# Designing a minibinder against ribosomal protein uS7

The target is uS7, a protein of the small ribosomal subunit of Treponema pallidum. Its binding site spans helices, an exposed strand and the C-terminal tail, mixing basic side chains with nonpolar patches.

Target sequence: MGRKRRVSRRVPPPDARYNSVVLAKFICRMMLAGKKATAVGIMYDCLERIQQRTGEEPLPVFTKALENVKPAVEVKSRRVGGSTYQVPMEIRETRREALGMRWIIGAARRRSGRGMSERLAAEILDAYHSTGTAFKRKEDTHRMAEANKAFSHYRW

Starting binder, 65 residues: QKSEQKEAFKIILDIYEKYGLDEFKEIAFGFGDDDDDDDDDDDDDDADAAVKSFLENAKKALAAQ

The two are predicted to dock like this:
């Protein structure tokens, strides 16, 4: 069995309004059932709400919110000699980005509220201020990695 | 350090209760997800057994003192 390398996911073209590849990736991840136009509309309405609430340019707010949610470390299972053990590991950037986006989108969908644009804006603004469900998931991921470190020393 | 280990086990069980088994597997073990460039066929049965064993050991450690 030869070594097989998966082709990386295609990078979408930048979004039309802000010329941001990161924003384009976020829109693609938010898309349901291939409804890209709906996801684009939701995102741009969300960014307008953010601008109205903060008076700041919305793309930097979104970028900082995403960076706040990106985890730096996580626990991974490693198999050594037929045994499986858990180790804290630094996360490569593509996965950090994927996790941050997934957590923001999921958190926004679970919020109560009128429409997705409002729920997403609230979640992004919470993340921008280092709070909210997605940010808490990042914190809990780090807490678990630290707790695993203490447990690993006990088992040694 | 018994107090650090007890705090760690409390954190582990708190996270499990907060997120449930499926999300706890991701947080504590990295099972069931990867970055956006994978299409995996992972061993969910082995993952569930590992998680349950880990939780039982954490409970025993807390009960031991």
């Amino acid at each position: 069995m030869g070594r097989k390398r998966r082709v990386s996911r295609r990078v979408p073209p930048p979004d039309a309004r802000y010329n941001s590849v990161v924003l384009a990736k976020f829109i693609c991840r938010m898309m349901l059932a291939g409804k890209k136009a709906t996801a684009v509309g939701i995102m741009y309405d969300c960014l307008e709400r953010i601008q109205q609430r903060t008076g700041e340019e919305p793309l930097p707010v979104f970028t900082k919110a995403l960076e706040n949610v990106k985890p730096a470390v996580e626990v991974k299972s490693r198999r050594v000699g037929g045994s499986t053990y858990q180790v804290p590991m630094e996360i490569r950037e593509t996965r950090r980005e994927a996790l941050g986006m997934r957590w923001i989108i999921g958190a926004a969908r679970r919020r109560s509220g009128r429409g997705m644009s409002e729920r997403l804006a609230a979640e992004i603004l919470d993340a921008y201020h280092s709070t909210g469900t997605a940010f808490k998931r990042k914190e809990d991921t780090h807490r678990m990695a630290e707790a695993n470190k203490a447990f690993s020393h006990y088992r040694w | 350090q018994k107090s650090e280990q007890k705090e760690a086990f409390k954190i582990i069980l708190d996270i499990y209760e907060k997120y449930g088994l499926d999300e706890f597997k991701e947080i504590a073990f990295g099972f069931g997800d990867d970055d956006d460039d994978d299409d995996d066929d992972d061993d969910d049965d082995d993952a569930d057994a590992a998680v349950k064993s880990f939780l039982e050991n954490a409970k025993k450690a807390l009960a031991a003192q």

The binder has three helices, with an aspartate-rich loop between the second and third. Every structure and outcome here comes from computation, with no laboratory measurement behind it. Replacements always refer to the binder, and each round applies them to the running best.

## 1. Glu26 to Gly, Phe54 to His

The predicted binding outlook for this pair is strongly negative. Binder Glu26 originally forms salt bridges with target Arg102 and Arg137, while Phe54 only grazes target Gln86. The variant cannot be reliably placed on the target. Lost charge pairing and a helix loosened by glycine are plausible causes, though His54 may contribute.

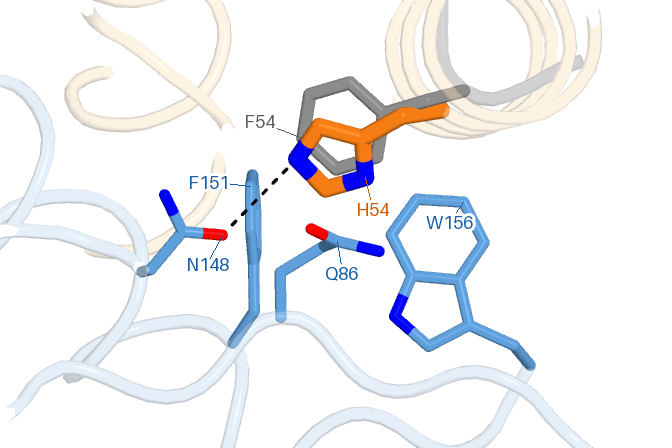
Phe54 to His near target Gln86, Asn148, Phe151 and Trp156, with the old side chain gray, the new one orange and target residues blue. Dashes in these pictures mark polar contacts in a single prediction; the discussion ignores those that don't recur across predictions.

## 2. Phe24 to Tyr, Gly30 to Met

This change is predicted to hurt binding severely. In the running best, Phe24 rests against target Met144, and Gly30 shares a backbone hydrogen bond with target Val75. No dependable binding arrangement emerges for the variant. The added hydroxyl may suit the nonpolar patch poorly, or methionine may crowd the strand.

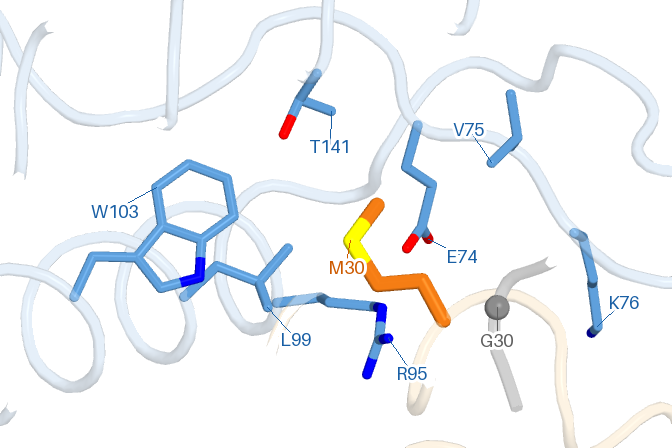
Gly30 to Met, with target Glu74, Val75, Lys76 and Arg95.

## 3. Asp33 to Gln, Asp35 to Trp

This variant is expected to bind about as well as the running best. Gln33 gives up salt bridges to target Arg95 and Arg102, while Trp35 finds target Lys4. The effects may cancel, or both may be small. The starting design stays.

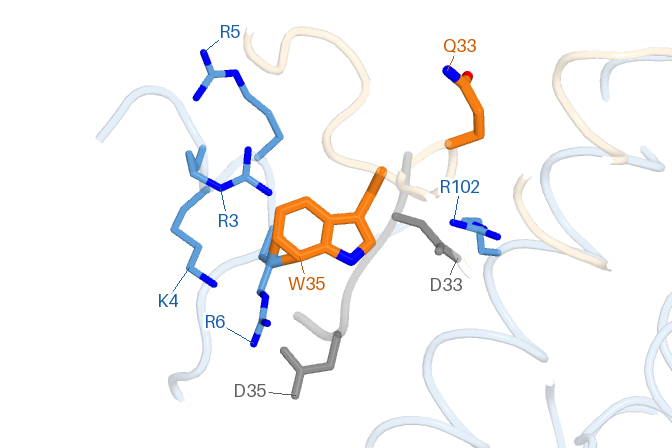
Asp33 to Gln and Asp35 to Trp, with the old binder overlaid on the new pose, near target Lys4 and Arg102.

## 4. Gln5 to Leu, Asn57 to Arg

Next to the running best, this variant is predicted to bind better. Gln5 only skims the target, whereas Leu5 nestles among target Phe151, Tyr154 and Trp156. Arg57, replacing an unengaged asparagine, lies against target Trp156 and hydrogen-bonds to its backbone. Binder Glu4 also gains a hydrogen bond to target Tyr154. Covering the aromatic tail probably helps, although neither replacement is isolated. Both carry forward.

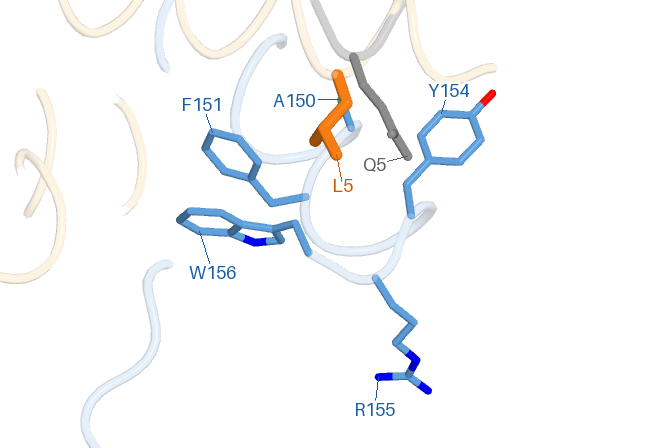
Gln5 to Leu, with target Phe151, Tyr154 and Trp156.

## 5. Leu5 to Ala, Asp41 to Ile

Placed in the running best, these replacements seem inconsequential for predicted binding. Of the target's three aromatic partners, the shorter Ala5 reaches only Tyr154, while Ile41 makes a new contact with target Ser77. That gain may offset the loss, or leucine's extra reach may matter little. Neither is kept.

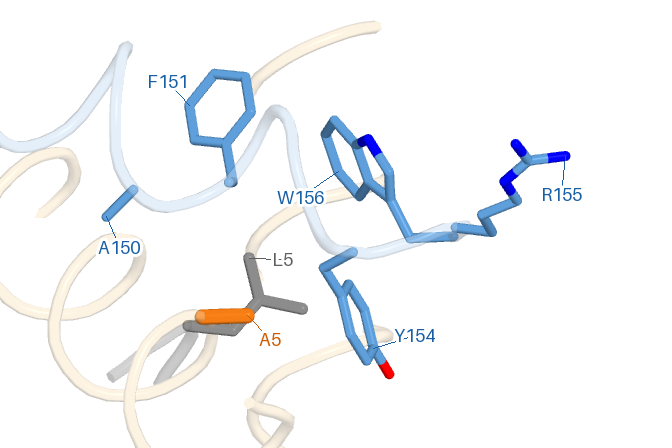
Leu5 to Ala, with target Phe151, Tyr154 and Trp156.

## 6. Leu5 to Lys, Asp22 to Thr, Glu23 to Gly, Asp44 to Ala

In the modelled complex, this combination reduces affinity. Lys5 retains only target Tyr154, and Gly23 forfeits the salt bridge to target Arg137. The binder shifts, separating its Glu26 from target Arg102. Positions 22 and 44 make no lasting contact either way. Since Ala5 loses the same aromatic contacts without net cost, the second helix's lost charge pairs are a reasonable suspect.

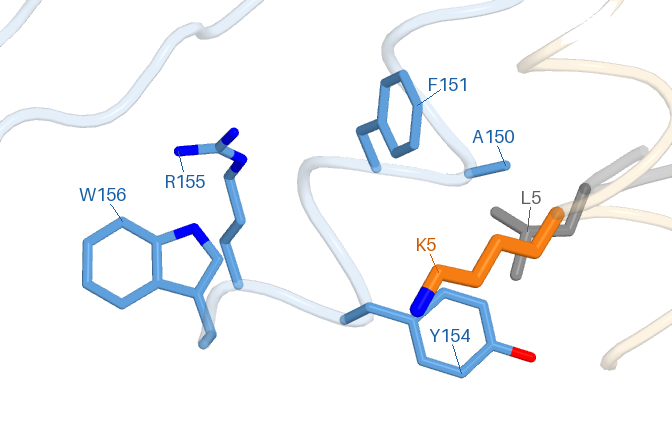
Leu5 to Lys, with target Phe151, Tyr154 and Trp156.

## 7. Gln1 to Ile, Leu5 to Ile

The computed binding outlook here is negative. Position 1 touches target Tyr154 before and after, but Ile5 trades target Trp156 for Ala150. Binder Glu4 and Arg57 also lose their hydrogen bonds to the tail. Isoleucine branches closer to the backbone than leucine, so its shape may fit less well despite similar hydrophobicity.

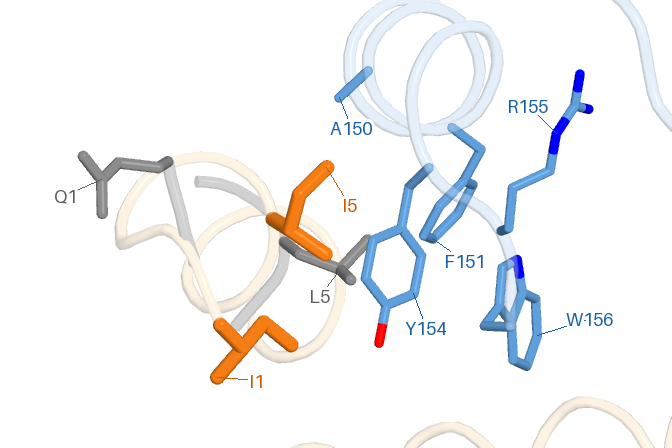
Gln1 to Ile and Leu5 to Ile, with target Ala150, Phe151, Tyr154 and Trp156.

## 8. Phe9 to Tyr, Phe31 to Ser, Asp42 to Gln, Asp44 to Gly

This set hurts predicted binding. Tyr9 keeps target Phe151 but loses Trp156, which also slips away from binder Leu5 as the pose moves. Ser31 exchanges contact with target Ser77 for a hydrogen bond to target Arg102, while positions 42 and 44 remain unengaged. Poorer nonpolar packing may explain the decline.

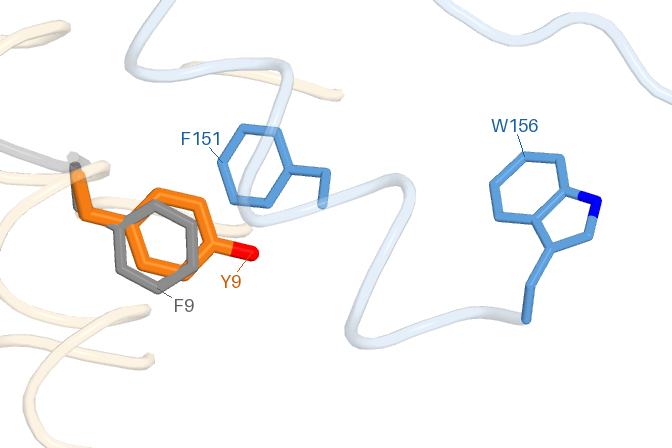
Phe9 to Tyr, with target Phe151 and Trp156.

## 9. Phe9 to Leu, Asp22 to His, Asp34 to Lys, Asp40 to Tyr

This variant is expected to bind more tightly than the running best. Leu9 releases target Phe151 but holds Trp156, and Tyr40 newly meets target Arg78. Binder Asp37 gains a salt bridge to target Arg92. His22 and Lys34, like the aspartates they replace, have no stable partner. Thinning the loop's crowded negative charge may help it settle, but the credit cannot be divided. All four carry forward.

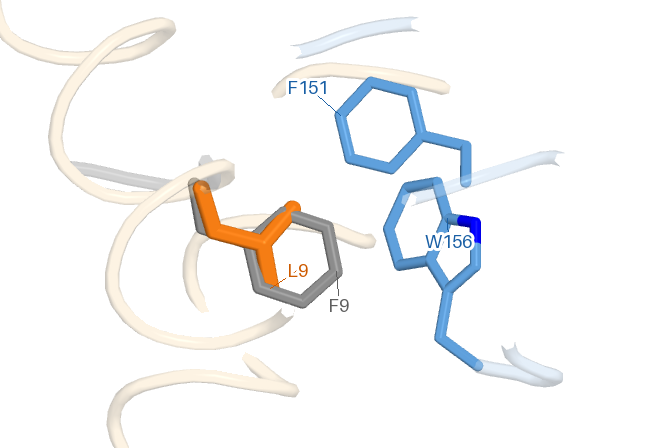
Phe9 to Leu, with target Phe151 and Trp156.

## 10. Glu4 to Lys, Glu17 to Asp, Asp36 to Pro, Tyr40 to Phe

Compared with the running best, this variant is modelled to bind about equally well. Lys4 loses the hydrogen bond to target Tyr154, Pro36 the salt bridge to target Lys76, and Phe40 the contact with target Arg78. Position 17 stays off the interface. The contacts do not explain the unchanged result, which suggests these interactions are dispensable. The running best stands.

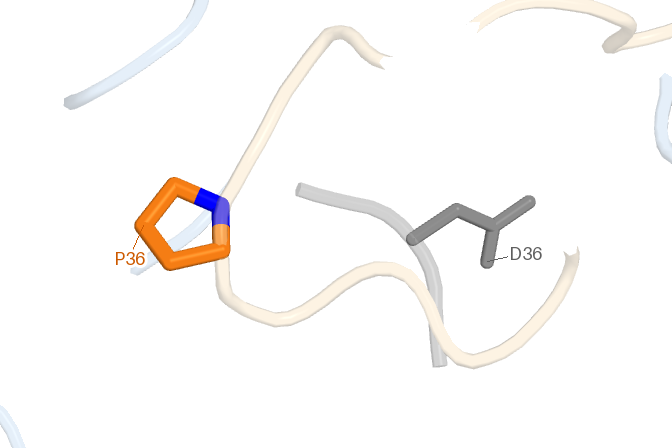
Asp36 to Pro, with the old binder overlaid on the new pose and no target residue near enough to draw.

## 11. Ala8 to Lys, Glu26 to Pro

These replacements appear unfavorable to predicted binding. Lys8 keeps target Ala147 and adds Ala150, but Pro26 cannot reproduce the salt bridges to target Arg102 and Arg137. The binder repositions, and its Leu9 and Ile27 leave target Trp156 and Arg137, respectively. As in round 1, a helix-disfavoring residue displaces a well-placed acid, a likely source of the loss.

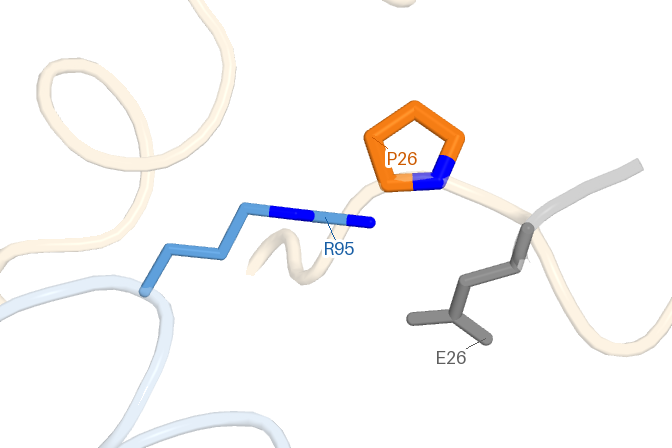
Glu26 to Pro, with the old binder overlaid on the new pose, near target Arg95.

## 12. Tyr40 to Asp, Ala58 to Val

For the computed complex, this is an affinity-enhancing change. The larger Val58 presses against target Trp156, which alanine hardly reaches, and binder Asp14 regains a salt bridge with target Arg143. Restoring Asp40 drops the contact with target Arg78, already seemingly expendable in round 10. Fuller packing around the tryptophan is a plausible explanation. Both replacements carry forward.

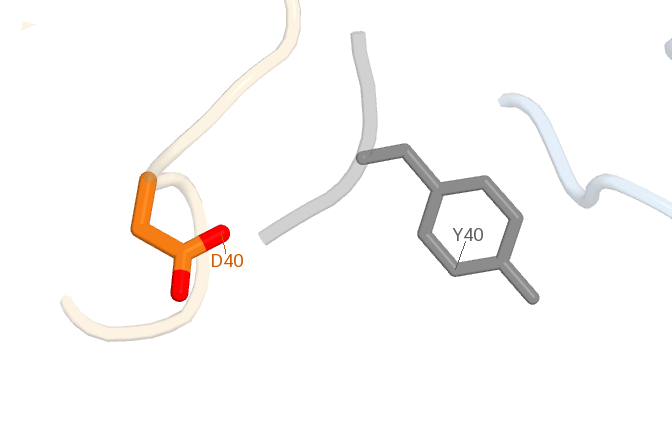
Tyr40 to Asp, with the old binder overlaid on the new pose and no target residue near enough to draw.

## 13. Gly32 to Ser, Lys34 to Asp

The outlook for predicted binding is negative. Ser32 now brushes target Arg102, while position 34 stops doing so. The loop's salt bridges reshuffle: binder Asp33 and Asp36 lose target Arg95 and Lys76, while binder Asp35 and Asp37 gain target Arg9 and Lys76. These exchanges give no clear explanation, though the loop's preferred shape may change.

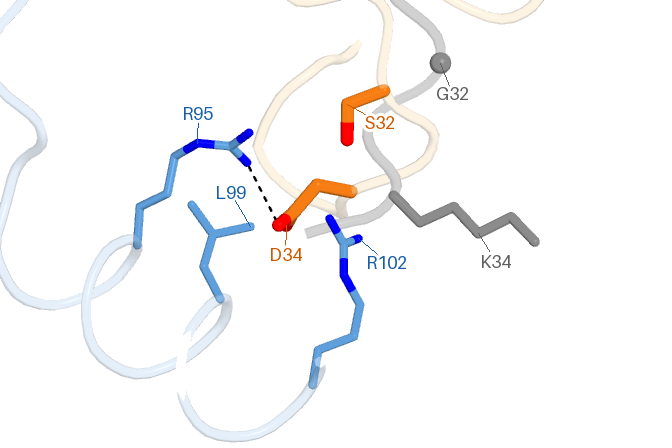
Gly32 to Ser and Lys34 to Asp, with target Arg95, Leu99 and Arg102.

## 14. Ile11 to Thr, Asp14 to Gly, Asp37 to Glu, Val58 to Ala

This change hurts modelled binding. Thr11 keeps target Arg143 but loses Ala147, and Ala58 retreats from target Trp156. Gly14 and Glu37 lack the earlier salt bridges to target Arg143 and Arg92, respectively. Each replacement removes an interaction, so the cost may be shared.

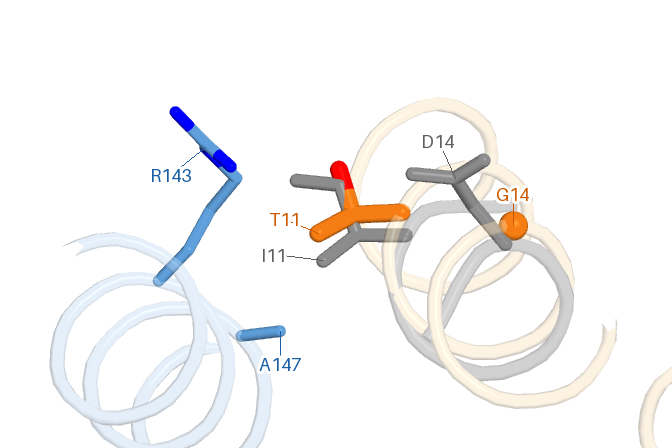
Ile11 to Thr and Asp14 to Gly, with target Arg143 and Ala147.

## 15. Leu9 to Phe, Asp14 to Val, Glu23 to Ile, Phe29 to Gly

This variant is expected to bind far less tightly than the running best. Beforehand, Leu9 contacts target Trp156, Asp14 and Glu23 pair with target Arg143 and Arg137, and Phe29 lies on target Gln86 while bonding through its backbone to target Ser77. The variant's placement is too uncertain to read. Removing both acids while making the strand-binding segment more flexible could undermine several anchors together.

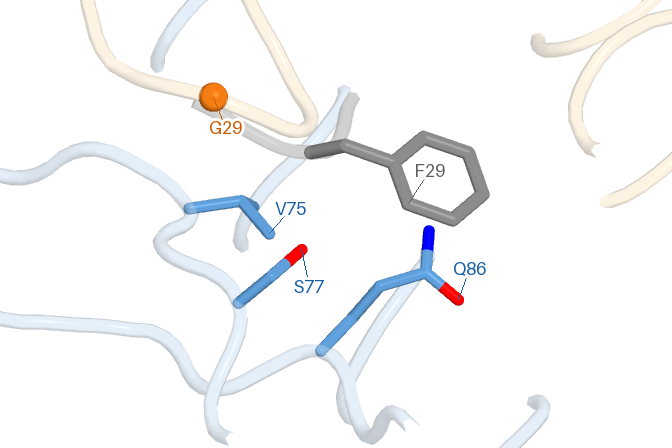
Phe29 to Gly, with the variant overlaid on the earlier pose, near target Val75, Ser77 and Gln86.

## 16. Phe29 to Gln, Asp37 to Glu

Next to the running best, this variant is predicted to bind much worse. Gln29 preserves the backbone bonds to target Ser77 and the contact with target Gln86, while Glu37 loses target Arg92. The contacts alone do not explain so large a drop. Glu37 also appears in the milder loss of round 14, hinting that the aromatic ring at position 29 matters.

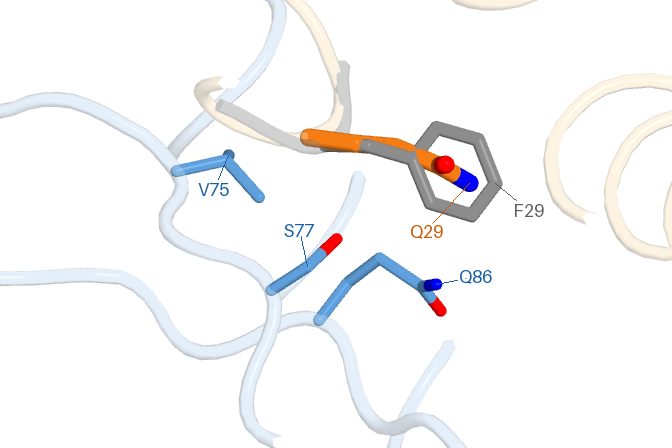
Phe29 to Gln, with target Val75, Ser77 and Gln86.

## 17. Gln1 to Ser, Leu9 to Pro, Ile12 to Leu, Arg57 to Asn

In the running best, this set looks highly unfavorable to computed binding. Pro9 and Asn57 both leave target Trp156 for Phe151, and the hydrogen bond from position 57 disappears. Leu12 keeps its partners and adds target Ala147, while Ser1 loses only a faint contact. Proline probably distorts the first helix, compounding the reduced coverage of the tryptophan.

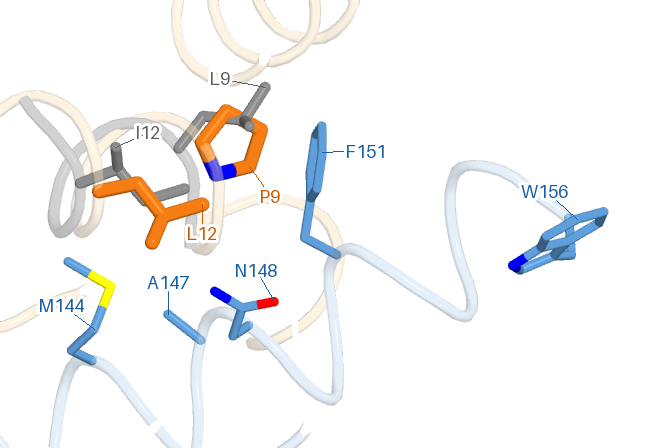
Leu9 to Pro and Ile12 to Leu, with target Met144, Ala147, Phe151 and Trp156.

## 18. Asp14 to Gln, Lys18 to Asn, Phe24 to Met, Gly30 to Phe

In the modelled complex, this combination sharply reduces affinity. Gln14 keeps only a hydrogen bond to target Arg143, Asn18 loses the salt bridge to target Asp140, and Met24 still meets target Met144. Phe30 loses the backbone bond to target Val75, and the pose shifts. Together with round 2, this suggests that bulk at position 30 obstructs strand pairing, though neither round isolates it.

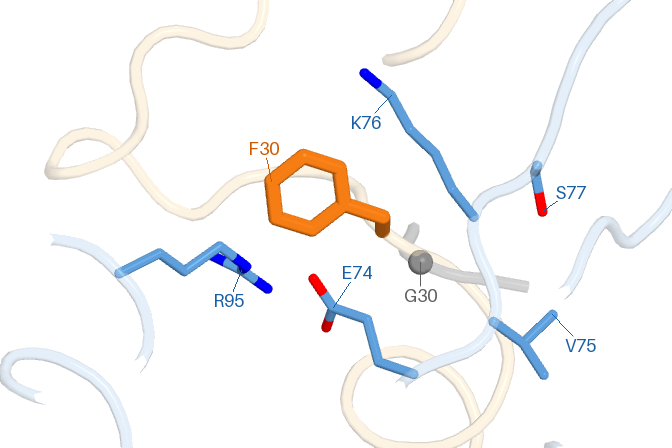
Gly30 to Phe, with target Glu74, Val75, Lys76 and Ser77.

## The resulting design

The overall best comes from round 12 and is predicted to bind far better than the start. It carries Gln5 to Leu, Phe9 to Leu, Asp22 to His, Asp34 to Lys, Asn57 to Arg and Ala58 to Val.

Final sequence: QKSELKEALKIILDIYEKYGLHEFKEIAFGFGDKDDDDDDDDDDDDADAAVKSFLERVKKALAAQ

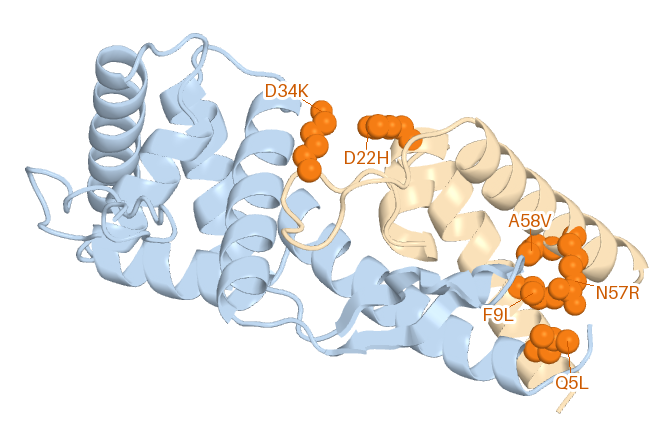
The final complex, with the target pale blue, the binder pale orange and side chains that differ from the start as orange spheres.

## What this target wants

The predictions favor a nonpolar binder face, made of Ile11, Ile12, Ile15, Phe24 and Ile27, over target Met144 and Ala147. Complementary charges border it: binder Asp14 meets target Arg143, binder Lys18 meets target Asp140, and binder Glu23 and Glu26 meet target Arg137, with Glu26 also reaching target Arg102.

They also favor enclosing target Trp156 with binder Leu5, Leu9, Phe54 and Val58, while Arg57 bonds to its backbone. Along the target strand at Val75 and Ser77, the preferred binder has aromatic Phe29 followed by tiny Gly30. The acidic loop pairs with nearby basic residues, though several of its salt bridges appear expendable.

Because replacements come in groups, single-position lessons remain inferences. The predictions argue against proline or glycine at contacting helix positions, bulk at position 30, losing the ring at position 29, and removing the helical acids that face the target's arginines.